The target was the antibiotic biosynthesis monooxygenase from Sphingomonas.

Target sequence: MTRWLAPLLLALAPAALAAAEPAKGIVMVGEMIAHPGKGDALYARMQREIPPIPQTKGRRAYEVVRDGKNPDRVVIVEIWDSAEDHAASVKQIDPQAIREVKALMASMKGETFKR

Starting nanobody, numbered sequentially along its chain: QVQLQESGGGLVQAGGSLRLSCAASGGTSSISGMAWFRQAPGKAREFAAGISVGFGITDYEDSVKGRFTISRDNAKNTMYLQMNSLKPEDTAVYYCAANTMVFFPFLELPELYDYWGKGTQVTVSS

Structure prediction before any mutation:
Amino acid sequence: MTRWLAPLLLALAPAALAAAEPAKGIVMVGEMIAHPGKGDALYARMQREIPPIPQTKGRRAYEVVRDGKNPDRVVIVEIWDSAEDHAASVKQIDPQAIREVKALMASMKGETFKR
Amino acid sequence: QVQLQESGGGLVQAGGSLRLSCAASGGTSSISGMAWFRQAPGKAREFAAGISVGFGITDYEDSVKGRFTISRDNAKNTMYLQMNSLKPEDTAVYYCAANTMVFFPFLELPELYDYWGKGTQVTVSS
């Protein structure tokens, strides 16, 4: 019994660089100020318990960063395909996790931008 | 500080309509979402409808879907609730609420709302 293994020739063609259309969607930028000394806890919750899961519809980016000079200042940047996709994702978050984030914050402000 | 002023409540027969208004004033640039909550006698305050500021994304409690319409006039900082096909079960004090949390604009959690109106009575007679 003879088995024929045909060689698979995988040709790696260079990907053509196409001019990108301007991105659609929204960008959300927010600043959260934790109660004094609560910045570590706030940062951890925004990184672990609040983030949209990787497969969440319309999620393009979720970044949580800290001010190098003020460890209680946390900045969040989110990029979504639409405001509807963002709103749907928020409804999936455990309400208790959101209550705990609010309890850690002294203040929050931010803005939403159209891309 | 944001202040919220409701109007438009009253007495109406079942099957009738009312339009509630909530005018926001003060530091309104901080508002990310607005909502109507309602409280029937002897019951907890419940979410009825919410709207995000800017893009106008809406959500409704299941029992009011198709009968209530939330809207917002961005220029006037005024939220509206058009209530059609009213039922006796809709009898409640209706509260306007405003949320400043950019990432959570109109959740069903009353504790996320920093500003509240005093409420307006809606009474639906059978």

All structures and outcomes described here were computed, and none was measured in an experiment.

## Mutant 1: F55T and V102F

Swapping F55T in CDR2 and V102F in CDR3 strengthened the modelled interaction. Val102 had touched only the target's Met108 and Gly110, whereas Phe102 also reached Met28, Lys109 and Glu111. A flat ring plausibly suited these strands, where glycine leaves room. Thr55 kept target Ala83 but gave up Ile26, Thr112 and Lys114. With both swaps, this mutant became the template, the design to beat.

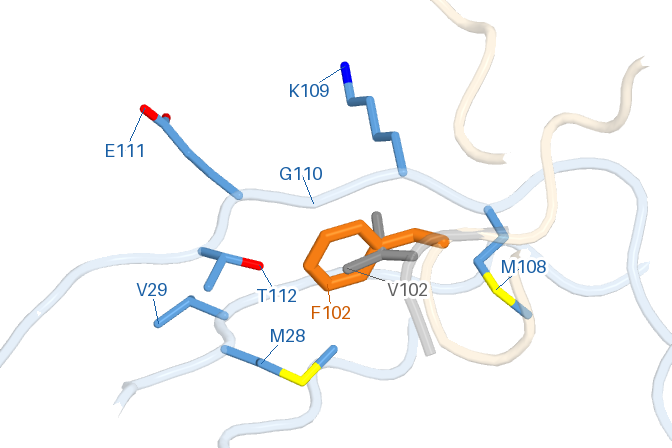
V102F (old side chain gray, new one orange) is shown with target residues in blue, including Met28, Met108 and Gly110. Dashes in these pictures mark polar contacts in a single prediction; the text counts only contacts that most of the models share.

## Mutant 2: F103Y and F104G

With F103Y and F104G in CDR3, the modelled interaction became much weaker. In the template, Phe103 lay against the target's strand residues Met28, Gly30, Ile76, Glu78 and Met108, while Phe104 met Val90, Ile93, Ile98 and Met108. The mutant could not be placed reliably, so a loss of hydrophobic packing was only a likely explanation.

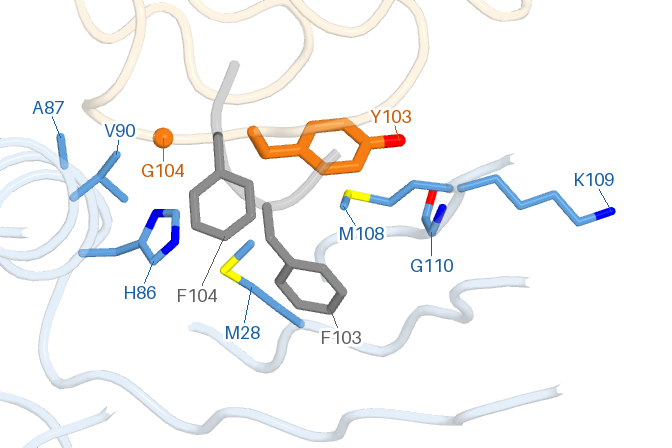
F103Y and F104G are laid onto the template's pose, near target Met28, His86, Val90 and Met108.

## Mutant 3: I57V and F103P

Pairing I57V in CDR2 with F103P greatly weakened the modelled interaction. Again, no trustworthy pose emerged. Proline removes the aromatic ring and constrains the backbone, which at binder position 103 had formed a hydrogen bond to target His86.

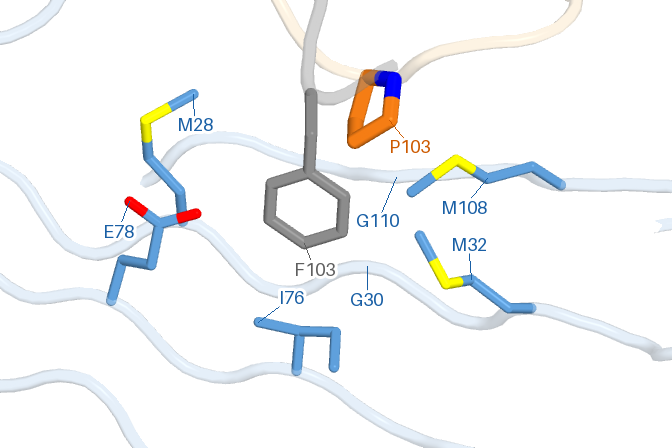
F103P is shown with target Met28, Gly30, Ile76 and Met108.

## Mutant 4: I57V and L107V

The modelled interaction grew stronger when I57V came with L107V in CDR3. Val57 kept the target's helix residues Ala83 and Glu84 but lost Ala87, and Val107 only grazed target Ile98, where leucine had packed. Elsewhere, the binder's Phe102 gained target Gly30 and its Leu112 gained target Arg99. The smaller side chains may have let their neighbours settle, and both were carried into the new template.

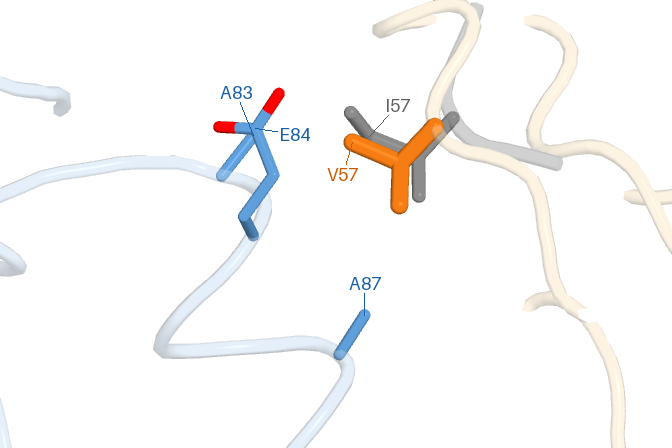
I57V appears beside target Ala83, Glu84 and Ala87.

## Mutant 5: T55I and L112E

T55I and L112E left the modelled interaction much weaker. Binder position 55 still touched only target Ala83. In CDR3, Glu112 formed a salt bridge with target Lys102 but lost leucine's packing on Ile98 and Arg99, and the binder's Glu111 lost its bridge to Arg99. The new charge pair apparently did not repay those losses.

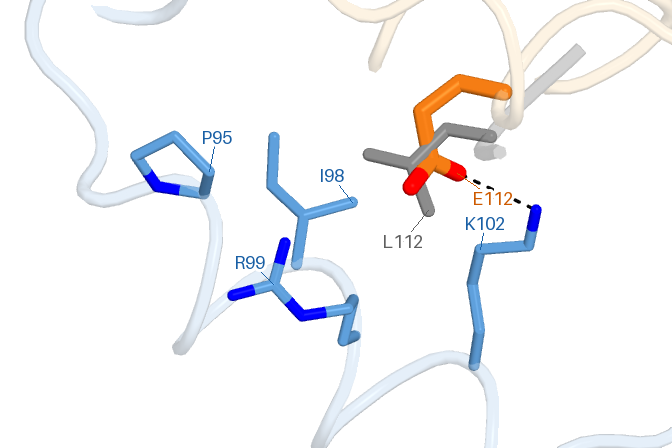
L112E is drawn with target Pro95, Ile98, Arg99 and Lys102.

## Mutant 6: V57I and F102R

Combining V57I with F102R sharply weakened the modelled interaction. Ile57 made the same contacts as valine. Arg102 retained target Lys109 and Gly110 but lost Met28, Gly30, Met108 and Glu111, suggesting that a flexible, charged chain was a poor substitute for a ring beside the two methionines.

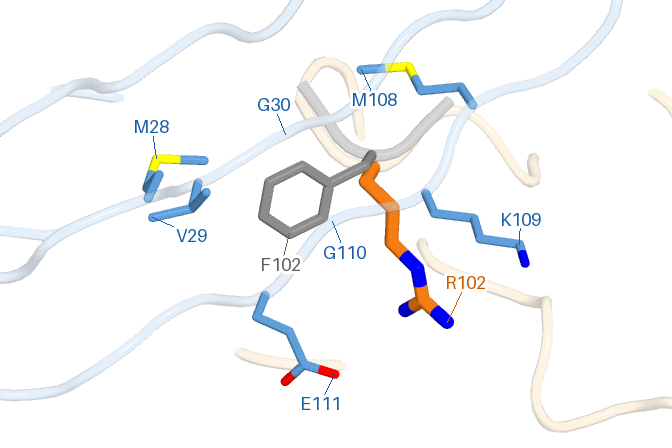
F102R is shown near target Met28, Met108, Lys109 and Gly110.

## Mutant 7: F103Y and L112Q

F103Y with L112Q gave a much weaker modelled interaction. Tyr103 kept the ring's contacts, added target Met32 and hydrogen-bonded to the backbone of Gly30 and Ile76. Gln112 traded packing on target Ile98, Arg99 and Lys102 for a backbone hydrogen bond to Lys102. Either that lost packing or the cost of burying a hydroxyl could have outweighed the new bonds.

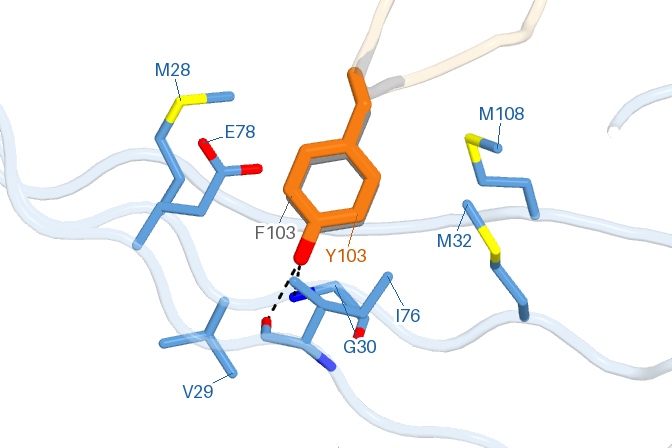
F103Y appears among target Gly30, Met32, Ile76 and Glu78.

## Mutant 8: F103I and L112Q

The modelled interaction was also far weaker with F103I and L112Q. Ile103 reached only target Met108 and lost the hydrogen bond to His86, so hydrophobicity alone seemed insufficient here. Gln112 packed against less of the target helix than leucine had, and may have shared the blame.

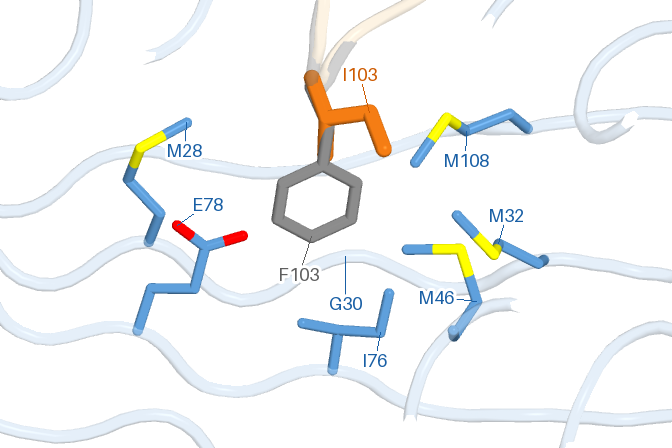
F103I is drawn with target Met28, Met32, Ile76 and Met108.

## Mutant 9: M101G and F103P

Two CDR3 swaps, M101G and F103P, made the modelled interaction much weaker. Met101 had spanned the target's Ile98, Lys102, Met105 and Met108, but glycine scarcely reached Met108. Pro103 merely brushed target Glu78, His86 and Val90. Two large nonpolar side chains had gone at once, probably leaving the site underfilled.

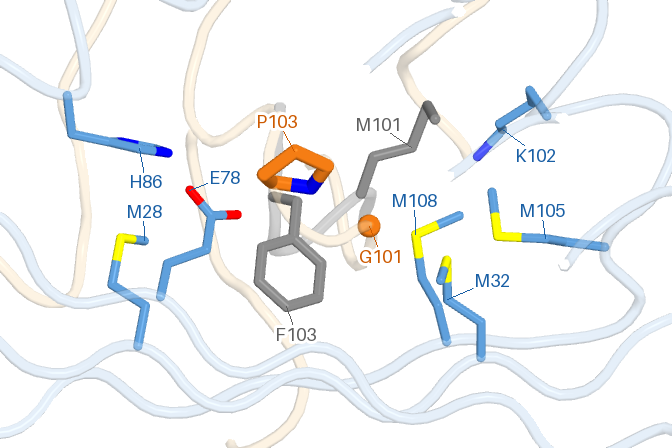
M101G and F103P are shown with target Glu78, His86, Met105 and Met108.

## Mutant 10: F103G and V107G

F103G and V107G weakened the modelled interaction by a wide margin. Gly103 preserved the backbone hydrogen bond to target His86 but none of the ring's packing, and Gly107 made no lasting contact. That bond apparently could not stand in for the ring, and two glycines may also have loosened the loop.

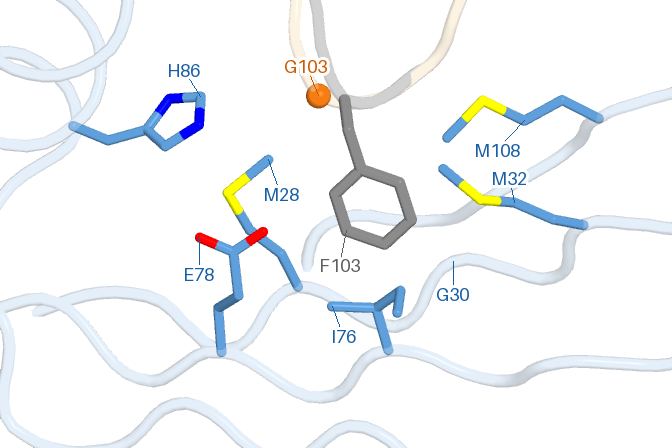
F103G appears with target Met28, Ile76, His86 and Met108.

## Mutant 11: F103V and V107I

A weaker modelled interaction followed F103V and V107I. Val103 kept the bond to target His86 but packed only against Met108, while Ile107 settled onto target Ile98. These contacts might explain why the setback was smaller than in other mutants lacking Phe103.

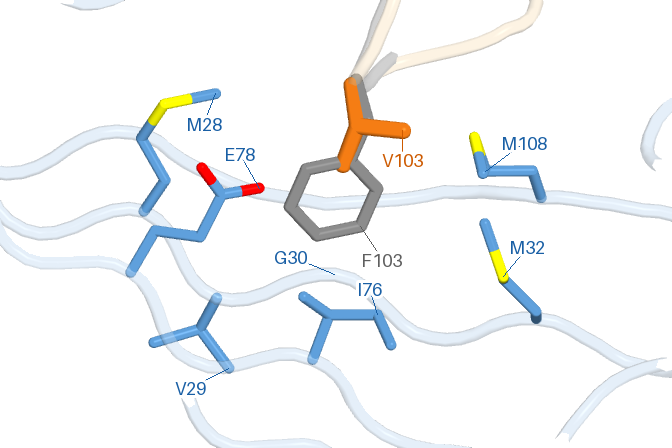
F103V is shown among target Met28, Gly30, Ile76 and Met108.

## Mutant 12: F102Q and L109E

With F102Q and L109E, both in CDR3, the modelled interaction became far weaker. Gln102 touched only target Gly110, and the binder's Met101 and Phe104 both lost target Met108. Glu109 still met target Pro95, as leucine had. The contacts pointed toward position 102, although the added charge could also have mattered.

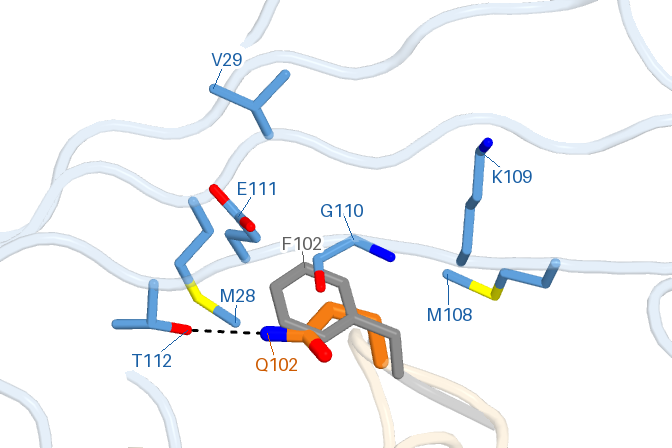
F102Q is drawn beside target Met28, Met108, Gly110 and Glu111.

## Mutant 13: M101L and F106L

M101L and F106L, both in CDR3, made the modelled interaction stronger. Leu101 kept target Lys102 and Met108 while losing Ile98 and Met105. Binder position 106 only skimmed the target before and after, and Phe104 gained target Met46. These contacts did not clearly explain the improvement. This mutant became the template.

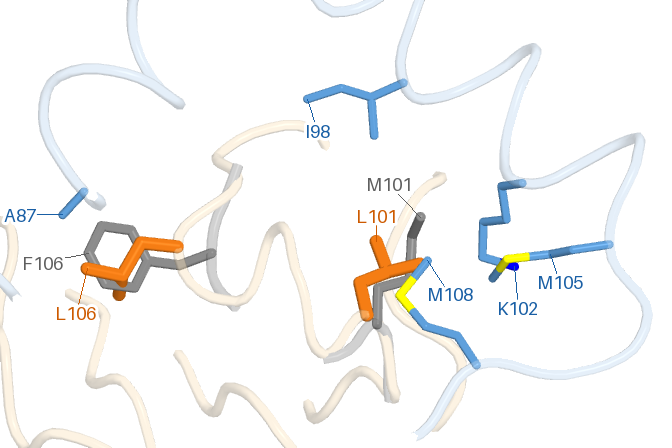
M101L and F106L appear with target Ala87, Ile98, Lys102, Met105 and Met108.

## Mutant 14: F102V and L112N

The modelled interaction weakened greatly under F102V and L112N. Val102 no longer reached target Met28, Gly30 or Glu111. Asn112 kept its packing on target Ile98 and Arg99 and added hydrogen bonds to the backbone of Pro95 and Arg99. Such bonds replace ones made with water, so they may have offered little compensation.

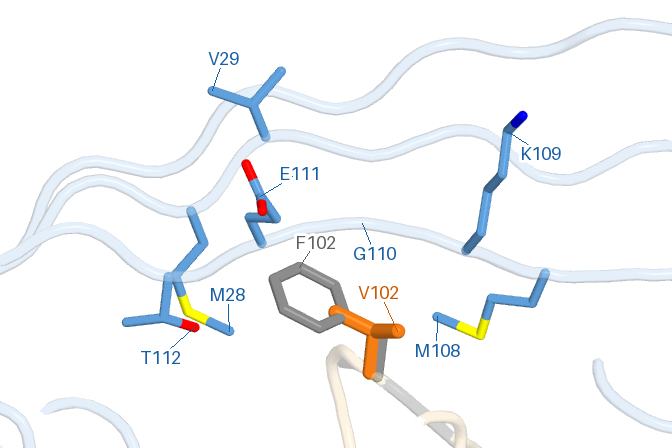
F102V is shown with target Met28, Met108, Lys109 and Gly110.

## Mutant 15: F102N and L109Q

F102N and L109Q produced a weaker modelled interaction. Asn102 hydrogen-bonded to the backbone of target Gly110 but lost Met28, Gly30 and Glu111, while Gln109 stayed on target Pro95. The binder's Leu101 and Phe104 both lost target Met108, suggesting that the disturbance spread along the loop.

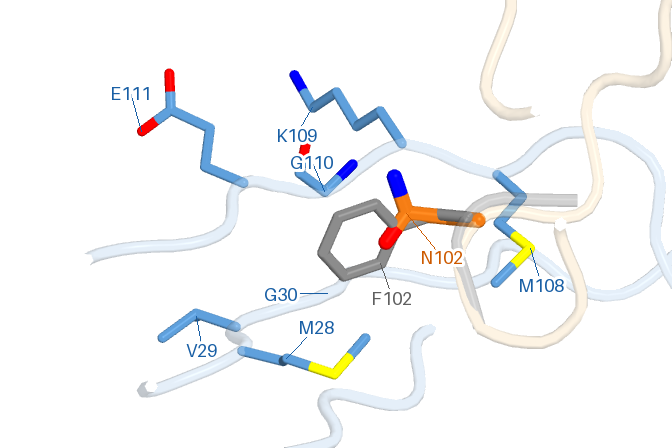
F102N is drawn near target Met28, Gly30, Gly110 and Glu111.

## Mutant 16: F102N and F104L

When F102N came with F104L, the modelled interaction was much weaker. Phe104 had filled a hydrophobic patch formed by the target's Met32, Met46, Ile50, Val90, Ile93, Ile98 and Met108, of which leucine reached only Val90 and Ile98. This probably deepened the loss relative to the previous mutant, though Asn102 also lacked its hydrogen bond here.

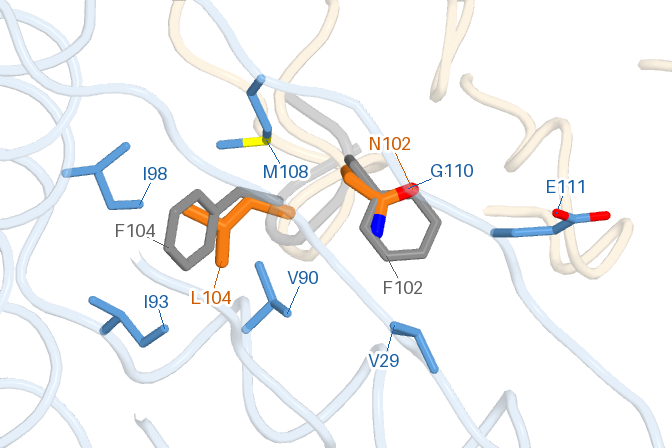
F102N and F104L appear with target Val90, Ile93, Ile98, Met108 and Gly110.

## Mutant 17: V107S and D114E

The CDR3 swaps V107S and D114E weakened the modelled interaction. Asp114 had formed a salt bridge with target Lys102, which glutamate failed to keep despite its identical charge, suggesting that length mattered. Ser107 lost valine's light touch on target Ile98, and the binder's Phe103 lost its bond to target His86.

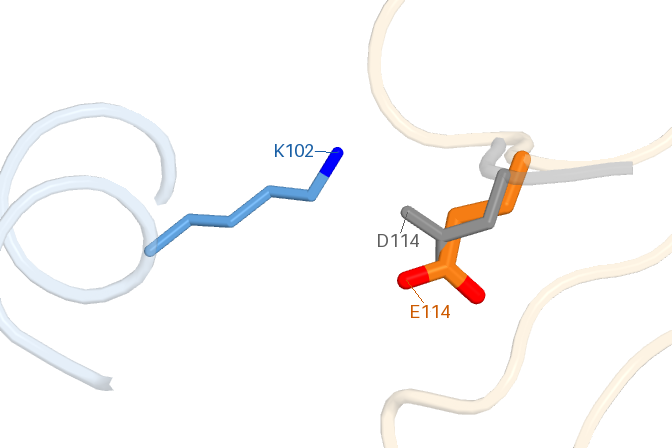
D114E is shown beside target Lys102.

## Mutant 18: V57I and F102I

After V57I and F102I, the modelled interaction was weaker. Ile57 added target Ala87, but Ile102 lost target Met28, Gly30 and Lys109. A branched nonpolar side chain seemed unable to cover the strands as the ring had.

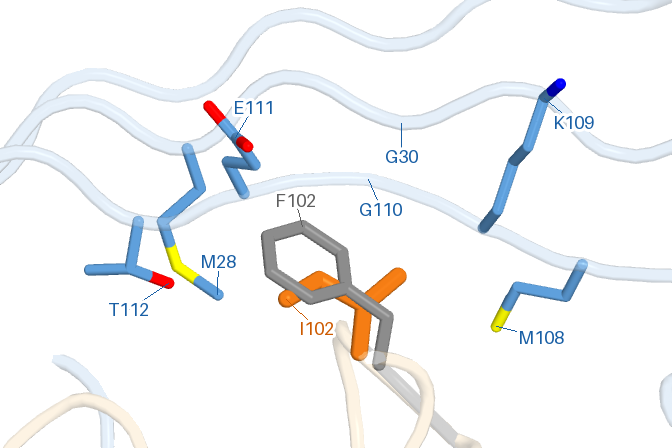
F102I is drawn with target Met28, Gly30, Met108 and Gly110.

## The final design and the target's preferences

Mutant 13 was the best overall, carrying F55T, I57V, M101L, V102F, F106L and L107V. Its modelled interaction was much stronger than that of the starting nanobody, and its interface was predicted with confidence.

Final sequence: QVQLQESGGGLVQAGGSLRLSCAASGGTSSISGMAWFRQAPGKAREFAAGISVGTGVTDYEDSVKGRFTISRDNAKNTMYLQMNSLKPEDTAVYYCAANTLFFFPLVELPELYDYWGKGTQVTVSS

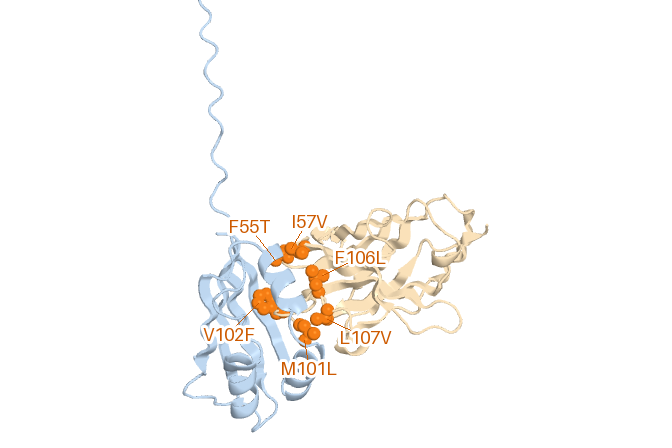
The whole final complex is shown with the target pale blue, the binder pale orange and side chains that differ from the start as orange spheres.

Because the swaps came in pairs, preferences at single positions remained inferences. Above all, the predictions favored three consecutive phenylalanines in CDR3: Phe102 across the target strands at Met28 and Gly110, Phe103 against target Gly30, Met32 and Ile76, and Phe104 in the hydrophobic patch around target Met46, Val90 and Ile98. All three touched target Met108.

Around this core, the predictions favored binder leucines at 101, 109 and 112, with Asp114 pairing with target Lys102. The binder's Asp59 formed a salt bridge with target Lys91 but was never varied. Smaller side chains sufficed at binder positions 55, 57, 106 and 107. The changes to avoid, by these predictions, were replacing any of the three rings, putting glycine or proline in the core, and exchanging Leu112 for a polar residue, even one that made new hydrogen bonds or a salt bridge.